# Replacing residues in a nanobody against ThiS

The target is the bacterial thiamine biosynthesis protein ThiS.

Target sequence: MDNRRRIMNITLNGKEKEIAENTSVENLVNELKLKDTPIVAEISGKIIKPENYSSAILEEGNIVELIRFVGGG

Starting nanobody, numbered sequentially rather than by an antibody scheme: QVQLVETGGGLVQAGGSLRLSCAASGNISSIYAMGWYRQAPGKQRELVAAILREDYTMYADSVQGRFTISRDNAKNAVYLQMNSLTPEDTAVYFCNALSLRGKYGLSEEVYWGQGTQVTVSS

Computed backbone of the complex, before any changes:
Amino acid sequence: MDNRRRIMNITLNGKEKEIAENTSVENLVNELKLKDTPIVAEISGKIIKPENYSSAILEEGNIVELIRFVGGG
Amino acid sequence: QVQLVETGGGLVQAGGSLRLSCAASGNISSIYAMGWYRQAPGKQRELVAAILREDYTMYADSVQGRFTISRDNAKNAVYLQMNSLTPEDTAVYFCNALSLRGKYGLSEEVYWGQGTQVTVSS
């Protein structure tokens, strides 16, 4: 099936974002270029551990937080 | 605004222990995570440990098993117990807080203490 025909809406870090159906947390982290950054991912208040990123499939209406732990300053 | 005050740094011999403390004050209801970063001379500041809501914790690989982060919610304080210290742990340690309003991306809602020196002699 063409993923373009199945688009979902999530809230990512407080803003609406369109994603393809069957997008995993791993896909999202890679798209945002955060693979090598210390982060925490949450879906609707539940922390998703890095070992589960590839199996954590996003769904319509999910509230997603990607929190970065970078040493600015 | 959030203010962070670190205490507990100092000089210690290799193999020894130190406990760092960080008290938060101000608009603390928005704090999502607190943690510790460190900066050694000539190096970039790096994450050491963080503690999130529900006491989820993260550690840098280099300190895993030797350092423990903990929190006292009644005092709005976090602690870093540092055991089995080596000279490679010598750095300025900074307490850090991330508020919910500023957790998106590179945020201005990240707060830093002034830092406390930890020196580990051989």

All structures and binding changes here are computational predictions, unconfirmed by measurement.

## Step 1: A33L

The starting nanobody is our first template, the design to which replacements are made and compared. Its A33, in the CDR1 loop, rests against target F69. With A33L in place, the nanobody is predicted to bind much worse.

No reliable complex emerges, so there are no new contacts to inspect. Leucine usually suits an aromatic neighbour, but this spot probably has room for little more than alanine's methyl group. A33 stays.

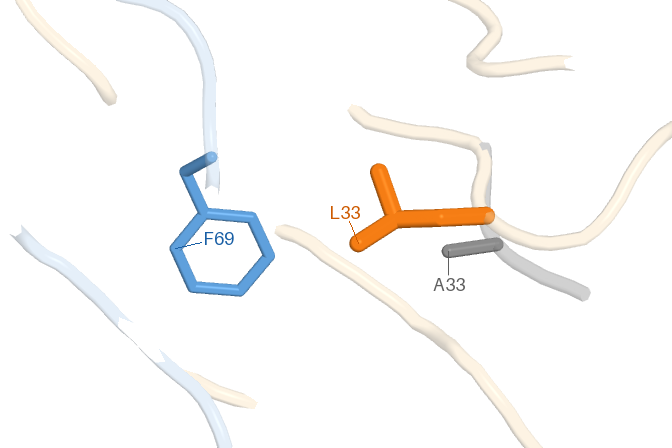
A33L beside target F69, with the old side chain gray, the new one orange and the target residue blue. These views use one predicted model apiece and draw its polar contacts as dashes; the text follows the consensus of the predictions, so the two can differ.

## Step 2: Y32F

Binder Y32 lies against target E42 and I67 and hydrogen-bonds to E42. Introduce Y32F and you get a steep decline in predicted binding.

The variant cannot be placed on the target with confidence. Since phenylalanine lacks only tyrosine's hydroxyl, the likely cost is the bond to the E42 carboxylate. The template is unchanged.

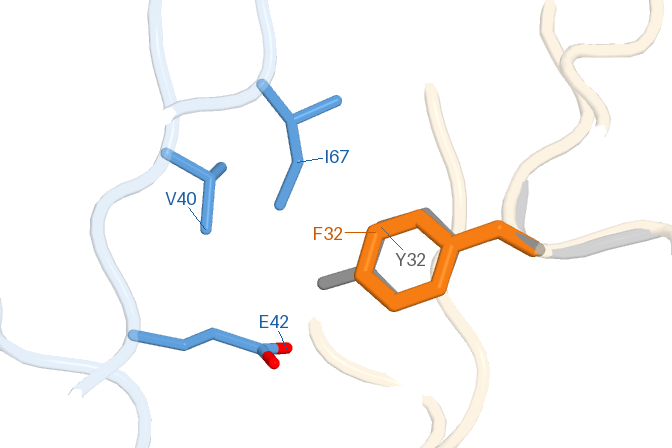
Y32F laid onto the template's pose, with target V40, E42 and I67.

## Step 3: Y32I

This replacement trades the same tyrosine, the partner of target E42 and I67, for a branched aliphatic side chain. The call for Y32I: predicted binding is down.

The binding geometry is again uncertain. Isoleucine cannot hydrogen-bond to E42 either, which fits the previous inference, although nothing here explains why it fares less badly than phenylalanine. Y32 stays.

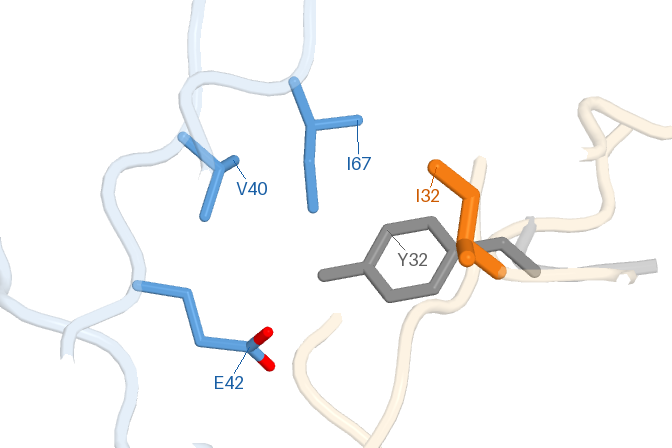
Y32I with target V40, E42 and I67.

## Step 4: L106A

In the binder's CDR3, L106 leans on target R68. With L106A in place, the nanobody is expected to bind better.

A106 has no lasting contact with the target, while binder Y56 gains one with target K49. Perhaps leucine's bulk beside the charged arginine hinders seating elsewhere, so a contact need not be a benefit. L106A enters the template.

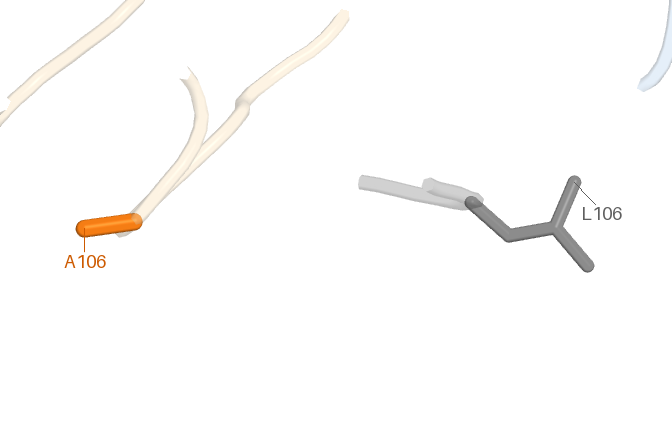
L106A, with the previous binder laid onto the new pose and no target residue near enough to draw.

## Step 5: L52A, Y56H and K103P

In CDR2, binder L52 touches target V40 and F69, and binder Y56 touches target V40, I47 and K49. Binder K103, in CDR3, only grazes target E65. Introduce L52A, Y56H and K103P, and modelled binding falls sharply.

No dependable pose results. The CDR2 replacements may strip hydrophobic cover from V40 and its neighbours, and proline may distort CDR3, but their effects cannot be separated. None is kept.

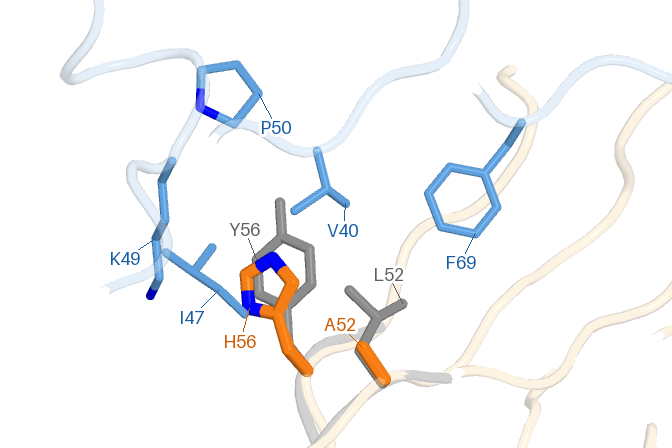
L52A and Y56H laid onto the template's pose, with target V40, I47, K49, P50 and F69.

## Step 6: Y32F, R53I and K103F

Binder Y32 and R53 share target E42, through a hydrogen bond and a salt bridge respectively. R53 also bonds to the backbone of target G45, while binder K103 brushes target E65. For Y32F, R53I and K103F together, predicted binding is far down.

The complex is too uncertain to read. Removing both polar partners of E42 is a plausible cause, but Y32F was already costly alone, so this says little about the other replacements. The template stands.

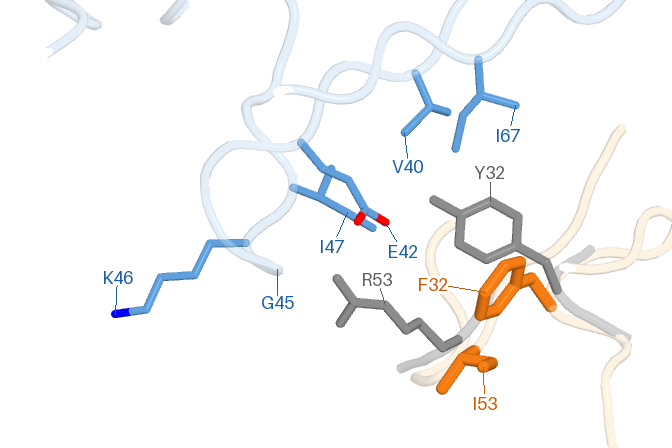
Y32F and R53I laid onto the template's pose, with target residues including E42, G45, I47 and I67.

## Step 7: E108Q

Binder E108, in CDR3, makes only glancing contact with target I67. With E108Q in place, the nanobody is predicted to bind about the same.

Q108 is just as loosely engaged with I67. In this loop, the negative charge seems to matter little. The template keeps E108.

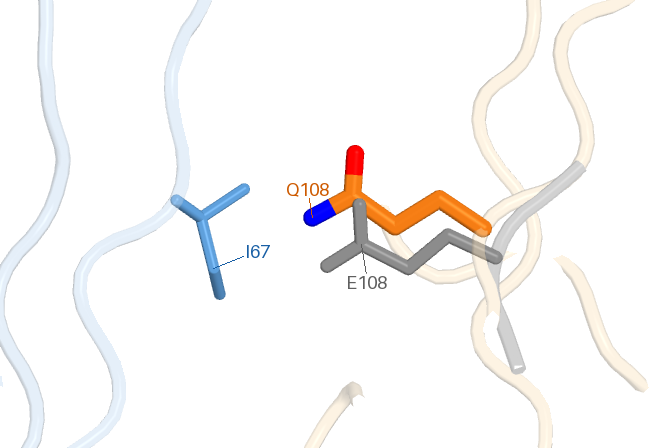
E108Q beside target I67.

## Step 8: Y104T, G105A and E108Q

In the current template, Y104 rests on target I63, while G105 and E108 skim target E65 and I67 respectively. Introduce Y104T, G105A and E108Q, and the result is a large improvement in computed binding.

T104 and the backbone of A105 both hydrogen-bond to target E65, and A105 nestles against target N13 and I67. Q108 bonds to the backbone of target R68. Elsewhere, binder R53 gains contact with target I47, and binder L98 with target I67.

A smaller polar residue at 104 and a less flexible one at 105 may let CDR3 settle along the target strand spanning E65 to R68. No single replacement can take the credit, though step 7 suggests that Q108 needs its new neighbours to form its bond. All three join the template.

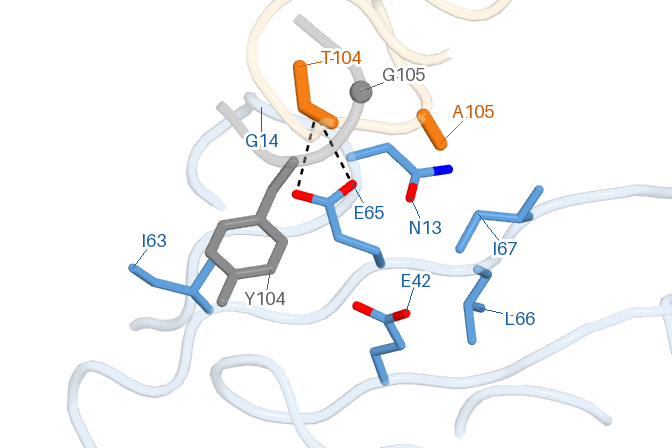
Y104T and G105A with target residues including N13, I63, E65 and I67.

## Step 9: Y56F, L100S and K103M

Binder Y56 now lies against target I47 and K49. Binder L100 lightly touches target I67, as binder K103 does target E65. The call for Y56F, L100S and K103M: expected binding is sharply down.

Without a trustworthy pose, the cause stays open. The Y56 hydroxyl may suit the charged K49, or L100 may support the shape of CDR3. None of these replacements is carried forward.

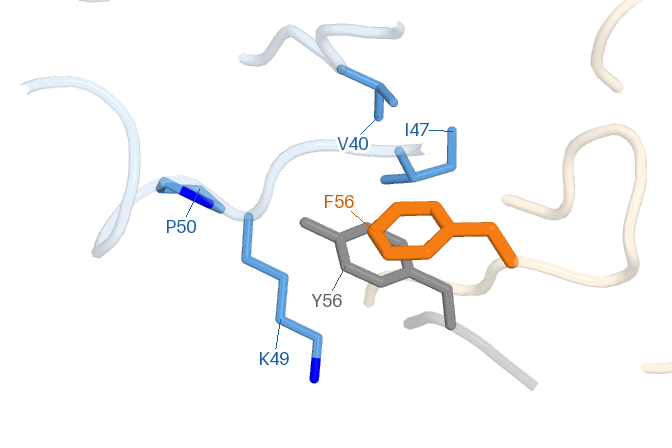
Y56F with target V40, I47, K49 and P50.

## Step 10: Y32L, A33Y and K103L

Binder Y32 engages target E42 and I67, binder A33 meets target F69, and binder K103 just reaches target E65. With Y32L, A33Y and K103L in place, predicted binding is much weaker.

No convincing arrangement of the complex appears. The set repeats two suspected problems, losing the hydroxyl at 32 and crowding position 33, and either might suffice. The template is retained.

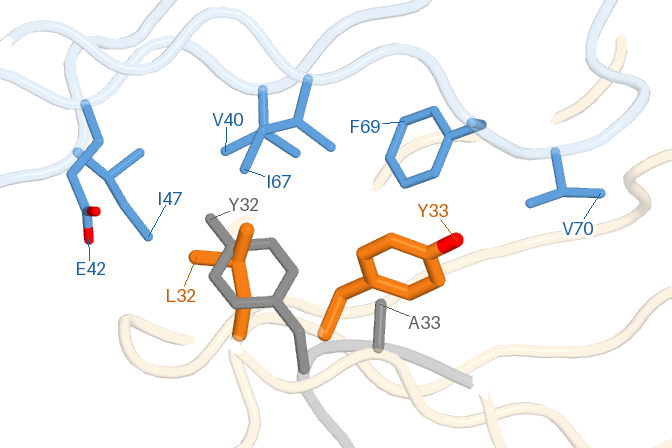
Y32L and A33Y with target residues including V40, E42, I67 and F69.

## Step 11: Y32N

Asparagine puts a short polar side chain where binder Y32 contacts target E42 and I67. Introduce Y32N and you get a large decline in modelled binding.

N32 hydrogen-bonds to target E65 instead. Binder R53 loses its contacts with target G45 and I47, and scattered gains, such as binder L52 meeting target I67, do not compensate. Polarity alone seems insufficient without tyrosine's reach and ring. Y32 stays.

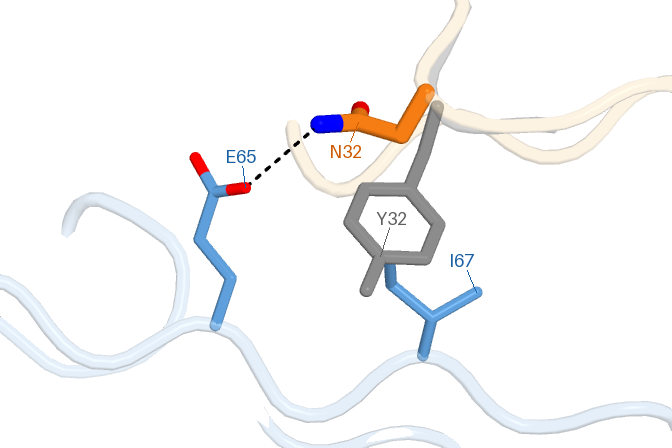
Y32N with target E65 and I67, the previous binder laid onto the new pose.

## Step 12: Y32H

Histidine offers both a ring and hydrogen bonding in place of binder Y32, which sits against target E42 and I67. For Y32H, the prediction is that binding is far down.

H32 rests against target E65, leaving both former partners, and binder R53 loses touch with target I47. Histidine is probably too short to reproduce tyrosine's bond to E42. The template keeps tyrosine.

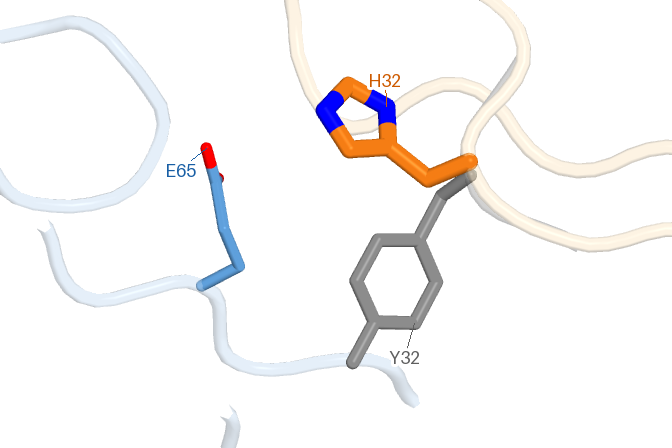
Y32H with target E65, the previous binder laid onto the new pose.

## Step 13: L100Y

Binder L100 has only marginal contact with target I67. With L100Y in place, the nanobody is expected to bind much worse.

Y100 merely brushes target E42 and I67. Binder T104 trades its bond to target E65 for contact with target N13 and G14, while binder L98 and R53 lose target I67 and I47 respectively. The larger ring seems to disturb the seating of CDR3 while adding little itself. L100 stays.

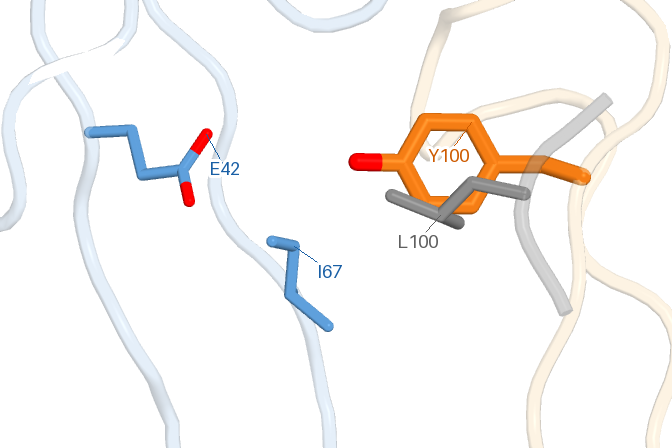
L100Y with target E42 and I67.

## Step 14: K103G

Binder K103 sits at the fringe of the interface, grazing target E65. Introduce K103G and there is no real shift in predicted binding.

G103 also grazes E65, and binder L100 settles more firmly against target I67. The lysine side chain apparently contributes little. With no clear gain, the template keeps K103.

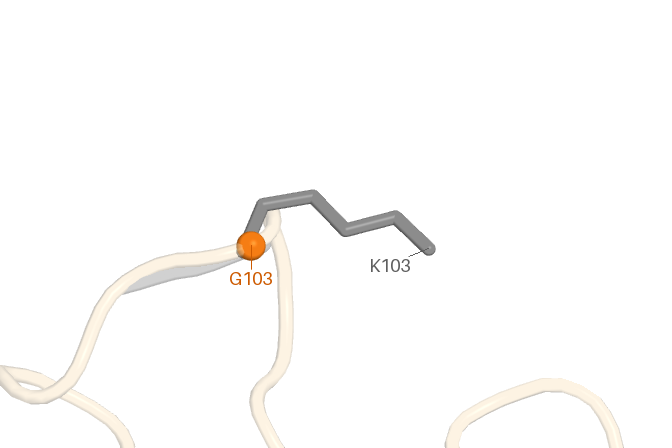
K103G, with no target residue near enough to draw.

## Step 15: E54V

Binder E54, in CDR2, has no persistent partner on the target. The call for E54V: computed binding is essentially flat.

V54 lightly touches target I47, while neighbouring binder R53 loses its salt bridge to target E42 and its contacts with G45 and I47. The contacts do not explain why this costs so little, but they caution against treating that salt bridge as essential. E54 stays.

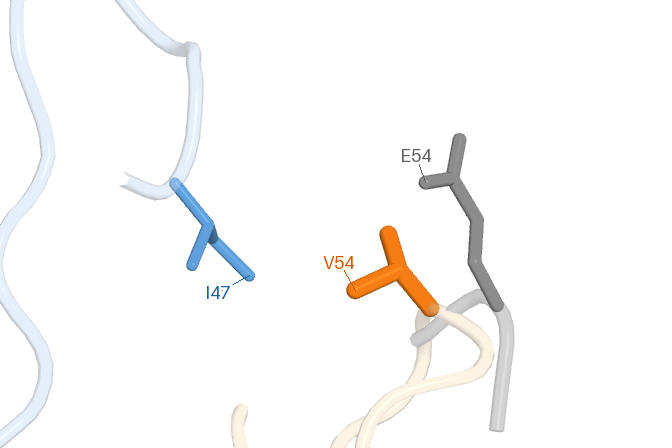
E54V beside target I47.

## Step 16: L100W

Tryptophan puts a broad aromatic side chain where binder L100 skims target I67. With L100W in place, the nanobody is predicted to bind far worse.

W100 does lie against target E65 and I67, but binder Y37, R45 and R53 lose their packing with target F69, G71 and I47 respectively. As with tyrosine here, added bulk probably shifts the wider interface. The template is unchanged.

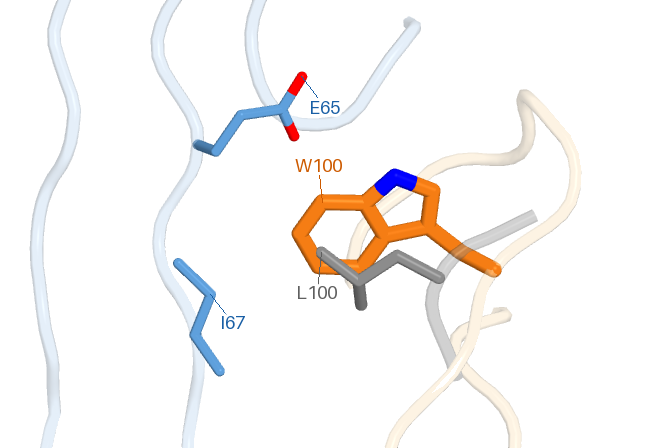
L100W with target E65 and I67, the previous binder laid onto the new pose.

## Step 17: V110D

Binder V110, near the end of CDR3, makes no stable contact with the target. Introduce V110D and you get an improvement in predicted binding.

D110 touches target G72 and hydrogen-bonds to its backbone. Binder framework residues Y37 and W112 gain bonds to the backbones of target G71 and G72 respectively, although binder R45 loses its packing against G71. The target's glycine-rich tail offers exposed backbone, which likely suits a hydrogen-bond acceptor such as aspartate better than valine. V110D joins the template.

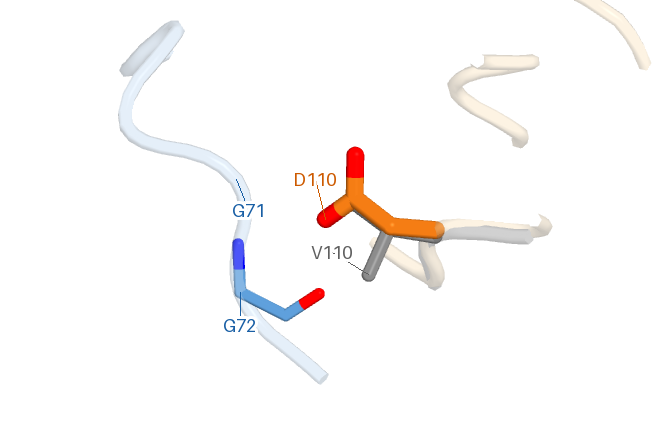
V110D with target G71 and G72.

## The resulting design

The best design carries Y104T, G105A, L106A, E108Q and V110D. Its interface is modelled with confidence, and it is predicted to bind far better than the starting nanobody.

Final sequence: QVQLVETGGGLVQAGGSLRLSCAASGNISSIYAMGWYRQAPGKQRELVAAILREDYTMYADSVQGRFTISRDNAKNAVYLQMNSLTPEDTAVYFCNALSLRGKTAASQEDYWGQGTQVTVSS

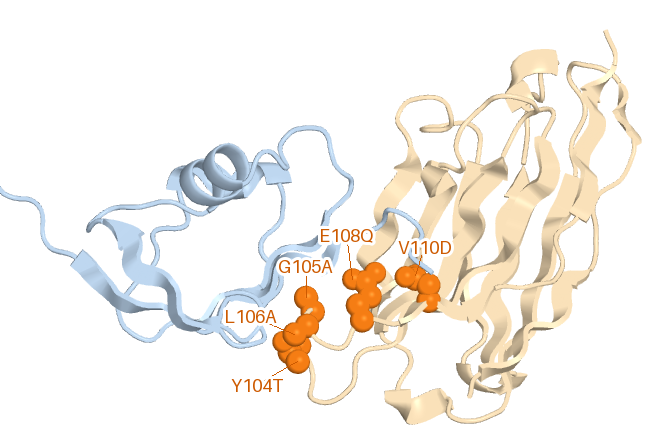
The whole final complex, with the target pale blue, the binder pale orange and the side chains that differ from the start as orange spheres.

## What ThiS wants from a binder

The predictions favor a hydrophobic surface around target F69 and V40, supplied by binder A33, Y37, L47, A50, L52, M58 and L98, with Y56 covering target I47 and K49. Most of these roles rest on modelled contacts rather than individual replacements. At binder position 32, tyrosine outperforms every alternative tried, probably because it both reaches target E42 with a hydroxyl and lies against target I67.

In CDR3, they favor compact or polar side chains: T104, A105 and Q108 as a set along the target's E65 to R68 strand, alanine at 106, and aspartate at 110 to meet the glycine tail alongside binder Y37 and W112. Binder positions 54 and 103 each tolerate the one replacement tried there alone.

They disfavor replacing binder Y32, enlarging A33, or putting a large aromatic residue at 100, where added contact appears to come at the expense of the surrounding interface.